Researcher: The target is Subtilisin inhibitor 1, and these are the two starting sequences.

Target: MKESFGTDWSSPPGGKMSWPELLGVTAEEAERKIKEEKPELKIHIIPPNSMVTMDYRLDRVRLFVDESGKVAQEPRLG

Starting binder, a nanobody numbered straight along its chain: QVQLVESGGGLVQVGGSLRLSCVVSGSISSSSFMGWYRQAPGKRREMVADIYGEKYTNYAGSVKGRFTISRDNAKKTSYLQMNNVKPEDTGVYYCRLIQSGNYWGQGTQVTVSS

A model of the two together, with the target as the first chain:
Amino acid sequence: MKESFGTDWSSPPGGKMSWPELLGVTAEEAERKIKEEKPELKIHIIPPNSMVTMDYRLDRVRLFVDESGKVAQEPRLG
Amino acid sequence: QVQLVESGGGLVQVGGSLRLSCVVSGSISSSSFMGWYRQAPGKRREMVADIYGEKYTNYAGSVKGRFTISRDNAKKTSYLQMNNVKPEDTGVYYCRLIQSGNYWGQGTQVTVSS
């Protein structure tokens, strides 16, 4: 792959952007799974009914949890 | 019934440090949020910091790098270490607990003076 650093048609462009499989798991497990895949990402665990900034960050995943600590929305970059 | 009692507020000089404590009466869950919010006169209450469990923290941009939230579940206590305080940190600081309910303390005054 070194000599052809252009687009590789057998690989999807960009990386994984969301983790729908983590809906309903605990925040701790979701963080663990995401970090196994992309250890550089910053995980923010967000309380129920919280307002967040409208900014978008490629190094962040927000985990929106319910009052029992379970992931309530599909985790995604941003 | 869950009750939250803040302590540690008071007068502190610009650039100084202060540590706030919040003791919970009743049970707490390791899968809960504890947080600190503040309200200056004439302003809306704003998040300062929160912690999920004992290690997953969030901070307001205005306090990041200066304030540290921590939590000791054995003592049922949340701490806010306030370092390098600024005049804009003046306000009433409220402790919050979210665990199958939303609980607030009565607040403790922090006044930053020159």

Everything said here about structure or binding is computed, and none of it is a laboratory result. First round: Y56R, in CDR2. Does it undermine what the parent is predicted to do well against the target?

Modeller: Yes, the prediction is that it undermines it, and the parent stays as it was. In the parent, the binder's Y56 lies against E28 and E31 on a helix of the target and I45 on a strand. The model can't settle R56 in any one place. A positive charge near two glutamates sounds attractive, so the likely loss is the tyrosine's aromatic contact, which charge alone doesn't seem to replace.

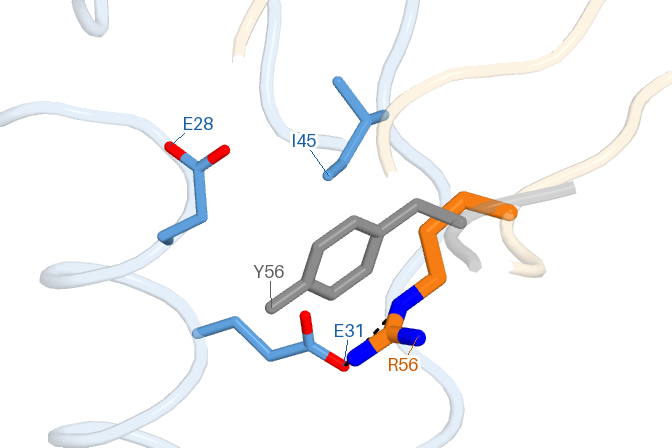
Y56R with the old side chain in gray, the new one in orange and the target's E28, E31 and I45 in blue. Dashes in these pictures mark polar contacts in a single prediction; the text follows the consensus of the predictions, so the two can differ.

Researcher: Next, F33I + Y56K, one mutation in CDR1 and one in CDR2. Does the pair reduce predicted binding to the target?

Modeller: Yes, it is predicted to reduce it, so the parent is kept. The parent's F33 sits in a greasy patch of the target made by I45, I46, P47, P48 and V65, while Y56 covers E28, E31 and I45. Neither I33 nor K56 gets a position the model trusts. Isoleucine is greasy too, but smaller and not aromatic, so it may fill the patch less well. The round can't say how the blame divides.

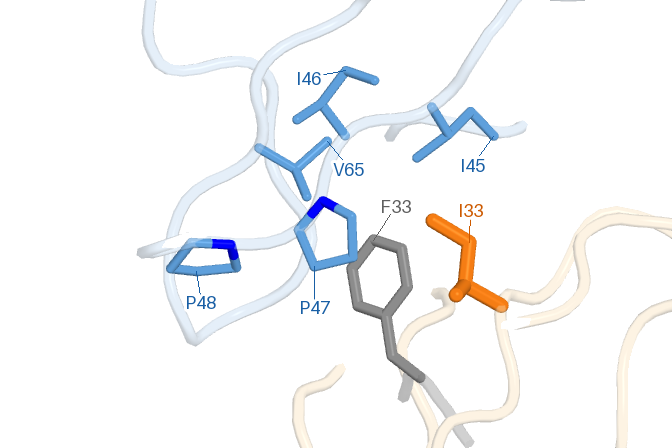
F33I, drawn with the target's I45, I46, P47, P48 and V65.

Researcher: Y56H + N58S, both in CDR2. Could they give the binder a tighter predicted hold on the target?

Modeller: No, the predicted hold stays similar, and the parent doesn't change. H56 still touches the target's I45 and now hydrogen-bonds to its E31, though it gives up the contact with E28. At 58, the parent's asparagine side chain hydrogen-bonds to the backbone of the target's I45, and the shorter S58 finds no lasting partner. Perhaps a gain at 56 offsets a loss at 58, but the pair can't prove it.

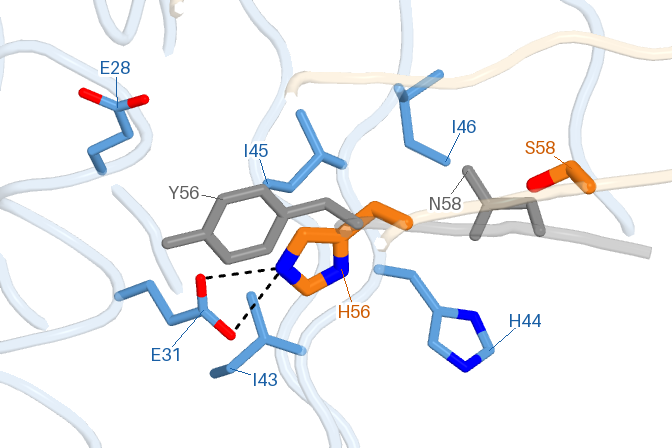
Y56H and N58S, drawn with the target's E28, E31, I43, H44, I45 and I46.

Researcher: F33W + Y52N, in CDR1 and CDR2. Does the pair do anything to predicted binding at all?

Modeller: Yes, it is predicted to weaken it, so the parent stands. Y52 does a lot in the parent: it rests against the target's A27, E28, I45 and G69, and hydrogen-bonds to E28 and to the backbone of G69. Asparagine is small and polar, and probably can't cover that surface. W33 is still aromatic, but bulkier than the phenylalanine it replaces. Neither newcomer is placed with confidence, and the two effects can't be separated.

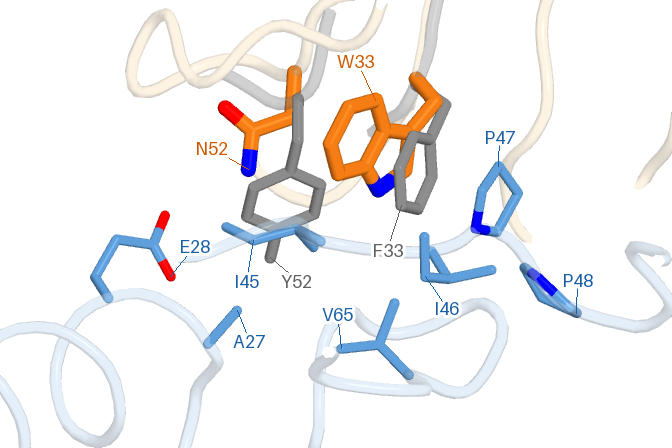
F33W and Y52N, laid onto the earlier design's pose, with the target's A27, E28, I45, I46, P47, P48 and V65.

Researcher: F33Y + S100Y, so CDR1 and CDR3 together. Does this undermine what the parent is predicted to do well?

Modeller: Yes, by the prediction it does, and the parent is retained. Y33 keeps the aromatic ring but brings a polar hydroxyl to the target's greasy patch, which may sit badly there. S100 has only a glancing contact with the target's E67 in the parent, and a tyrosine is far larger. The model is unsure where either tyrosine goes, so the fault could lie with one or both.

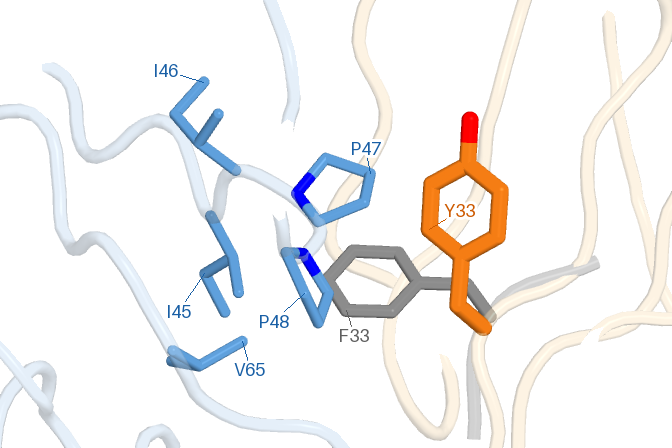
F33Y, laid onto the earlier design's pose, with the target's I45, I46, P47, P48 and V65.

Researcher: Y56H again, now with N102S in CDR3. Does Y56H + N102S reduce predicted binding to the target?

Modeller: No, it is predicted to increase it, and by a large margin. This design becomes the parent, carrying H56 and S102. H56 again hydrogen-bonds to the target's E31 and touches I45. S102 just grazes E67, where N102 had no steady contact. The binder's S31, itself unchanged, also gains a hydrogen bond to the target's E28. Histidine is both aromatic and polar, which may suit a spot between a glutamate and an isoleucine. Still, the two mutations arrive together, so neither can claim the gain.

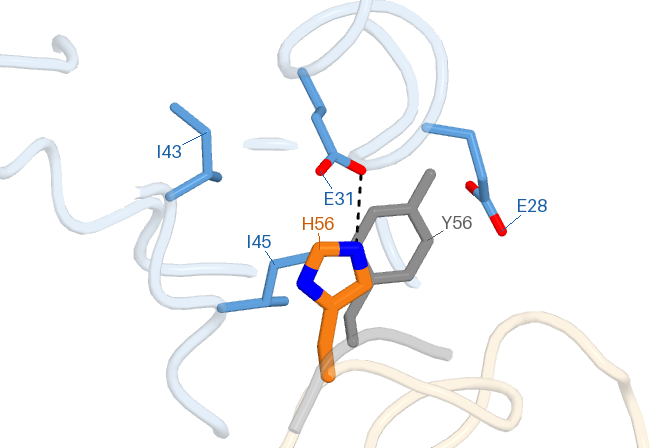
Y56H, drawn with the target's E28, E31, I43 and I45.

Researcher: From that parent, F33W + G101T. Could this pair of CDR1 and CDR3 mutations give a tighter predicted hold?

Modeller: No, a much looser one is predicted, so the parent with H56 and S102 stays. F33 is still in the patch of I45, I46, P47, P48 and V65, and G101 hydrogen-bonds through its own backbone to the target's E67. With the pair in place, the model is confident of neither W33 nor T101. Threonine adds bulk where glycine has no side chain, which may disturb that backbone contact. Which change costs more is open.

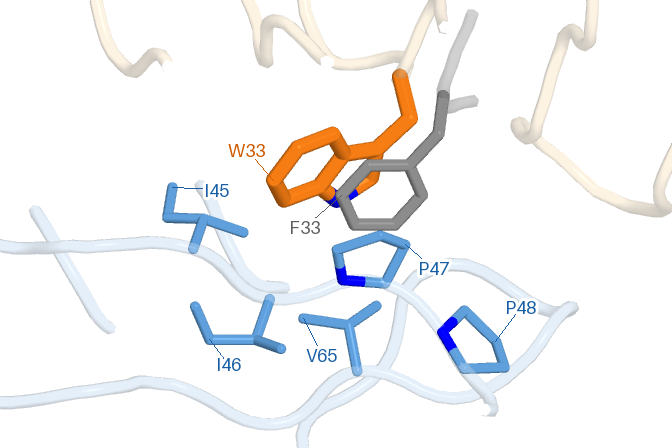
F33W, drawn with the target's I45, I46, P47, P48 and V65.

Researcher: S31I + Y52L, in CDR1 and CDR2. Does the pair do anything to predicted binding?

Modeller: Yes, it is predicted to weaken it severely, and the parent is unchanged. S31 and Y52 both hydrogen-bond to the target's E28 in the parent, and Y52 also covers A27, I45 and G69. Isoleucine and leucine have no side-chain group that can hydrogen-bond, so losing that polar partnership is a plausible cause. Neither I31 nor L52 has a dependable position, and the round doesn't separate them.

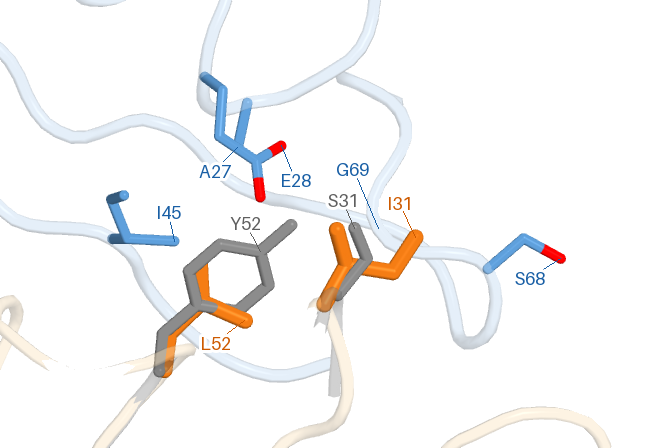
S31I and Y52L, laid onto the earlier design's pose, with the target's A27, E28, I45, S68 and G69.

Researcher: N58L + G101Y, in CDR2 and CDR3. Does this undermine what the parent is predicted to do well?

Modeller: Yes, badly, according to the prediction, so the parent stays. L58 does find surface, lying against the target's H44 and I46, but the hydrogen bond from N58 to the backbone of I45 is gone. Y101 merely brushes E67, and the backbone hydrogen bond G101 made there is lost too. New greasy contact at 58 apparently doesn't make up for two lost hydrogen bonds, though the share of each is unknown.

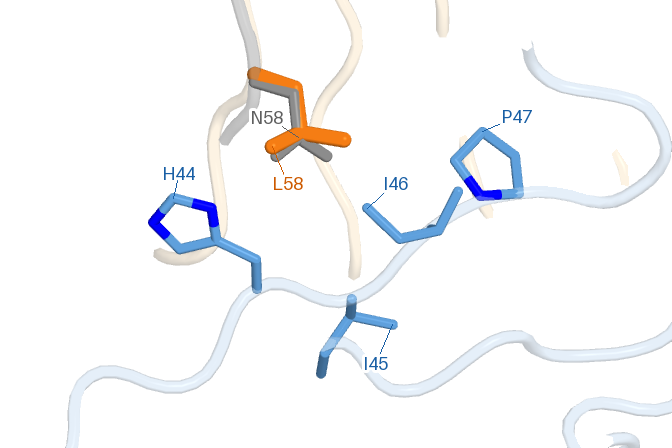
N58L, drawn with the target's H44, I45, I46 and P47.

Researcher: Y52F + N58R, both in CDR2. Does the pair reduce predicted binding?

Modeller: No, it is predicted to increase it, and F52 and R58 join H56 and S102 in the parent. F52 covers the same target residues as Y52 did, A27, E28, I45 and G69, but without the hydrogen bond to E28. R58 gives up the bond to the backbone of I45, reaches across the target's I46 and P47, and hydrogen-bonds to S50. The binder's D50 loses its contact with P47. Arginine's long side chain may explain the wider reach, but the pair leaves the credit undivided.

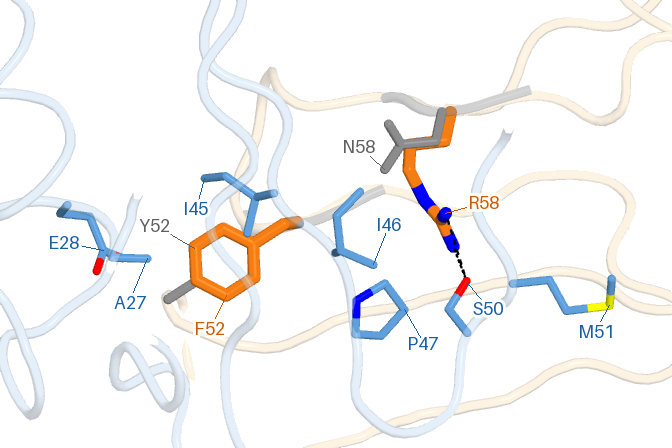
Y52F and N58R, drawn with the target's A27, E28, I45, I46, P47, S50 and M51.

Researcher: R58L + S100T, in CDR2 and CDR3. Could they give a tighter predicted hold?

Modeller: No, the hold is predicted to be far looser, and the parent keeps R58 and S100. L58 holds on to the target's I46 but loses P47 and the hydrogen bond to S50, which a leucine side chain can't make. In this parent, S100 and the target's E67 are joined backbone to backbone, and T100 only skims E67. Both losses point the same way, so the round can't rank them.

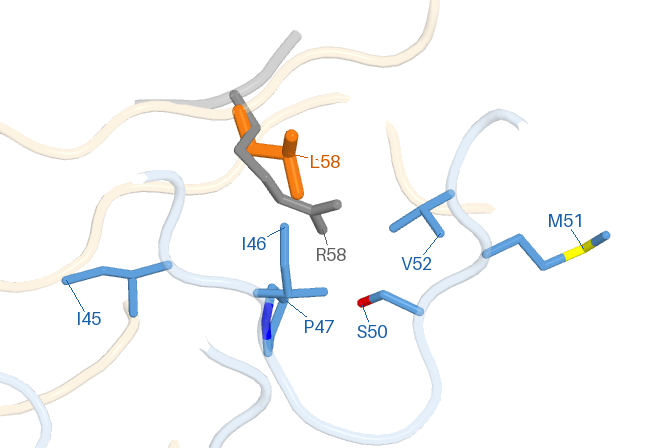
R58L, drawn with the target's I45, I46, P47, S50, M51 and V52.

Researcher: F33V in CDR1, by itself. Does it do anything to predicted binding?

Modeller: Yes, it is predicted to weaken it greatly, so F33 stays in the parent. F33 now touches the target's I45, I46, P47 and V65. Valine is greasy but much smaller, and the model finds no reliable place for it. With nothing else changed, the drop belongs to this position, and the likely reason is a patch left partly unfilled.

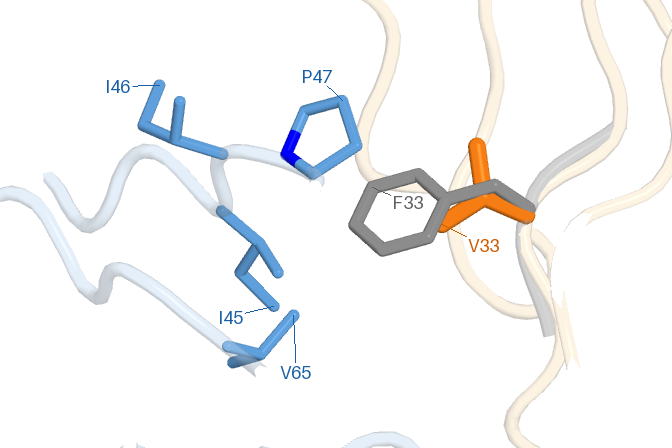
F33V, laid onto the earlier design's pose, with the target's I45, I46, P47 and V65.

Researcher: F33I, also alone. Does it undermine what the parent is predicted to do well?

Modeller: Yes, the prediction is that it undermines it heavily, and the parent is untouched. Isoleucine is larger than valine, yet I33 isn't confidently placed against I45, I46, P47 and V65 either. It seems that being greasy isn't enough here, and that the size of an aromatic ring matters.

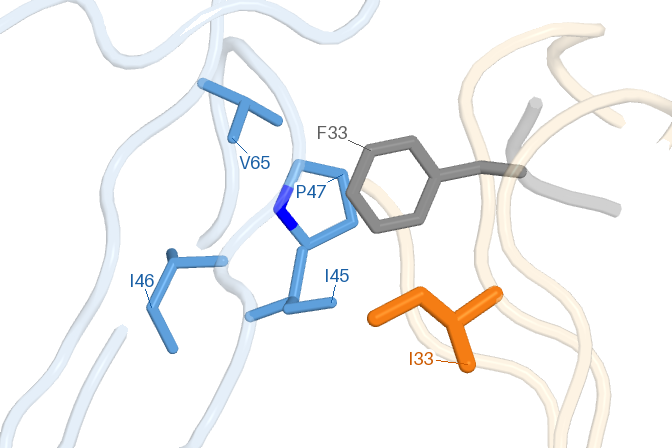
F33I, drawn with the target's I45, I46, P47 and V65.

Researcher: F33V + H56E, in CDR1 and CDR2. Does the pair reduce predicted binding?

Modeller: Yes, it is predicted to reduce it by a wide margin, leaving the parent in place. F33V alone already does that, so this round says little about E56. The parent's H56 hydrogen-bonds to the target's E31 and touches I45, whereas E56 has no trustworthy position. A negative side chain near E28 and E31 would be expected to meet repulsion, but that remains an inference.

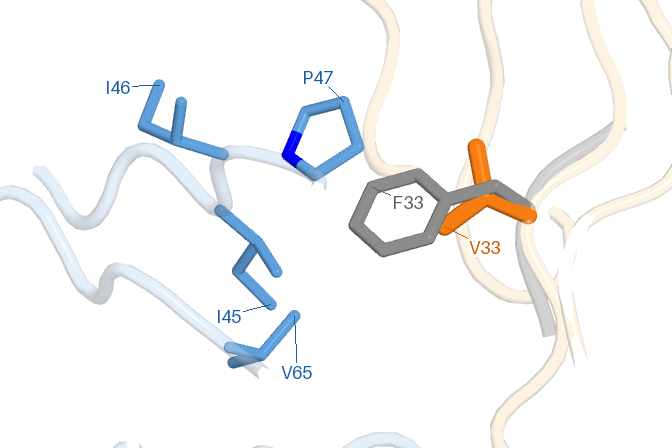
F33V from the F33V + H56E design, laid onto the earlier design's pose, with the target's I45, I46, P47 and V65.

Researcher: K55F + G101D, in CDR2 and CDR3. Could this give a tighter predicted hold?

Modeller: No, a far looser one is predicted, and the parent stays. K55 has only slight contact with the target's E31, and F55 has none that lasts. D101 puts a negative charge near the target's negative E67, and the backbone hydrogen bond from G101 is lost. Repulsion there is a reasonable suspect. R58 also drops its bond to the target's S50, and the contacts don't show why.

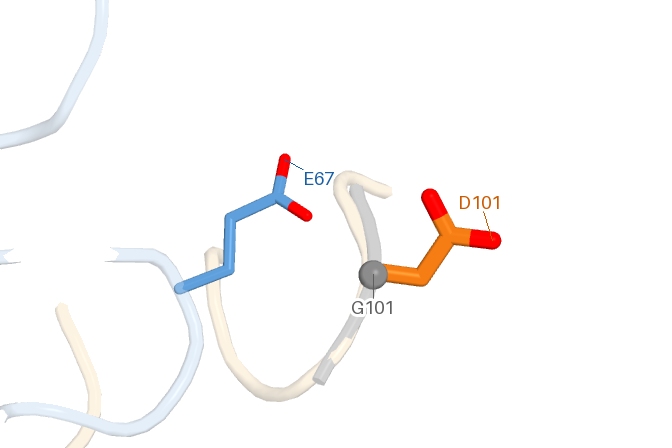
G101D, drawn with the target's E67.

Researcher: S100G in CDR3, by itself. Does it do anything to predicted binding?

Modeller: Yes, it is predicted to strengthen it, so G100 enters the parent. The listed contact is the same before and after: residue 100 and the target's E67 stay joined backbone to backbone. The contacts therefore don't explain the gain. What the round does show is that serine's side chain isn't needed here.

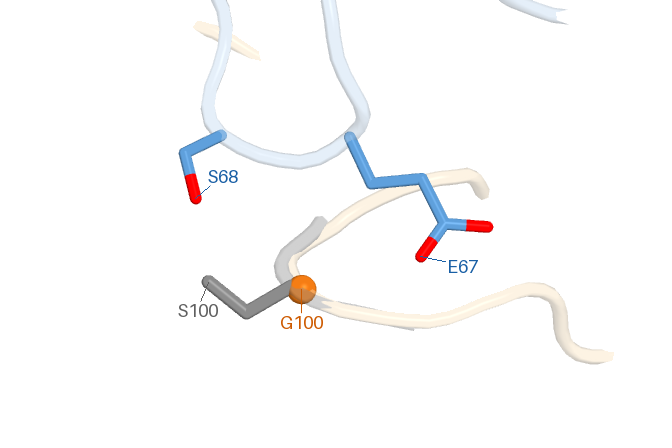
S100G, drawn with the target's E67 and S68.

Researcher: H56Y + G100P, in CDR2 and CDR3. Does the pair undermine what the parent is predicted to do well?

Modeller: Yes, severely, by the prediction, and the parent keeps H56 and G100. H56 hydrogen-bonds to the target's E31 and to the backbone of I43, and touches I43 and I45. Y56 keeps the bond to E31 and the contact with I45, but loses I43. P100 only grazes E67 and S68, and S31 loses its hydrogen bond to E28. Proline stiffens the backbone, which may be why the link to E67 fails, but the two mutations can't be told apart.

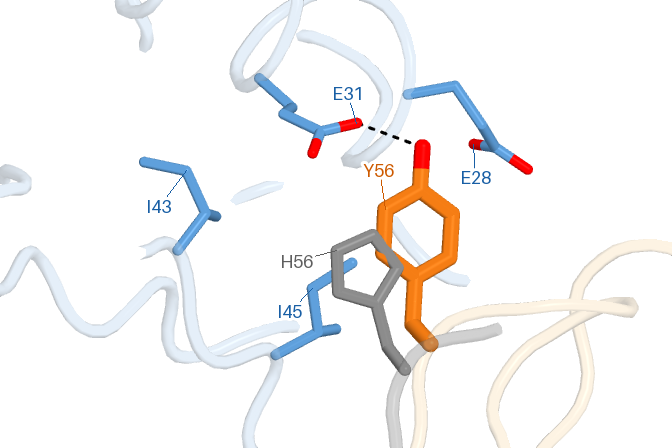
H56Y, drawn with the target's E28, E31, I43 and I45.

Researcher: So which design is the overall best?

Modeller: The current parent, which carries Y52F, Y56H, N58R, S100G and N102S. It is predicted to bind far better than the starting nanobody, with moderate confidence in the modelled interface.

Final design: QVQLVESGGGLVQVGGSLRLSCVVSGSISSSSFMGWYRQAPGKRREMVADIFGEKHTRYAGSVKGRFTISRDNAKKTSYLQMNNVKPEDTGVYYCRLIQGGSYWGQGTQVTVSS

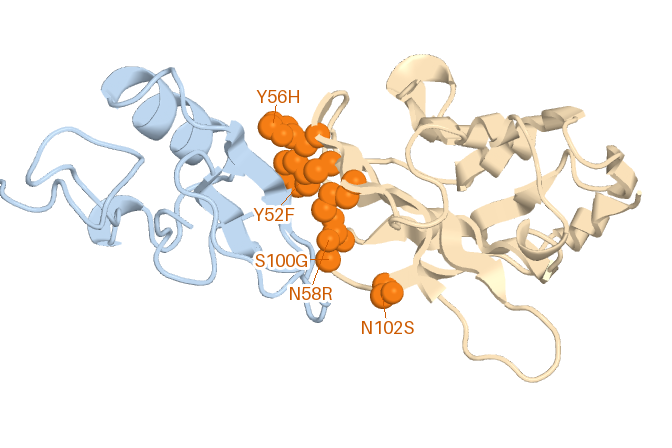
The whole final complex, with the target in pale blue, the binder in pale orange and the side chains that differ from the start as orange spheres.

Researcher: What does this target want from a binder?

Modeller: At 33, the predictions favor phenylalanine, set against the target's I45, I46, P47 and V65. Valine and isoleucine each fail alone; tryptophan and tyrosine fail too, but only in company. At 52, they favor a broad aromatic over A27, E28, I45 and G69. Phenylalanine appears in a better design, while asparagine and leucine appear only in worse pairs.

Researcher: And the rest of CDR2?

Modeller: At 56, histidine looks best, being aromatic and able to hydrogen-bond near E31. Arginine fails alone, so positive charge isn't a substitute, and lysine and glutamate do poorly in pairs. Tyrosine serves the starting design, but its return is tested only beside G100P. At 58, a long polar arginine reaching I46, P47 and S50 is favored, though it arrived with Y52F. Leucine there sits in two much worse pairs.

Researcher: What about the other loops?

Modeller: In CDR3, keep glycine at 100 and 101, where the backbone meets E67. G100 is supported by a round of its own. The bulkier or stiffer replacements at 100, and every replacement at 101, come in losing pairs, so the advice to avoid them is softer. An acid at 101 looks especially risky beside E67. S31 is worth keeping for its bond to E28, and I98, which lies against P48 and E67, is never varied. S102 comes with H56, so its own value is unknown.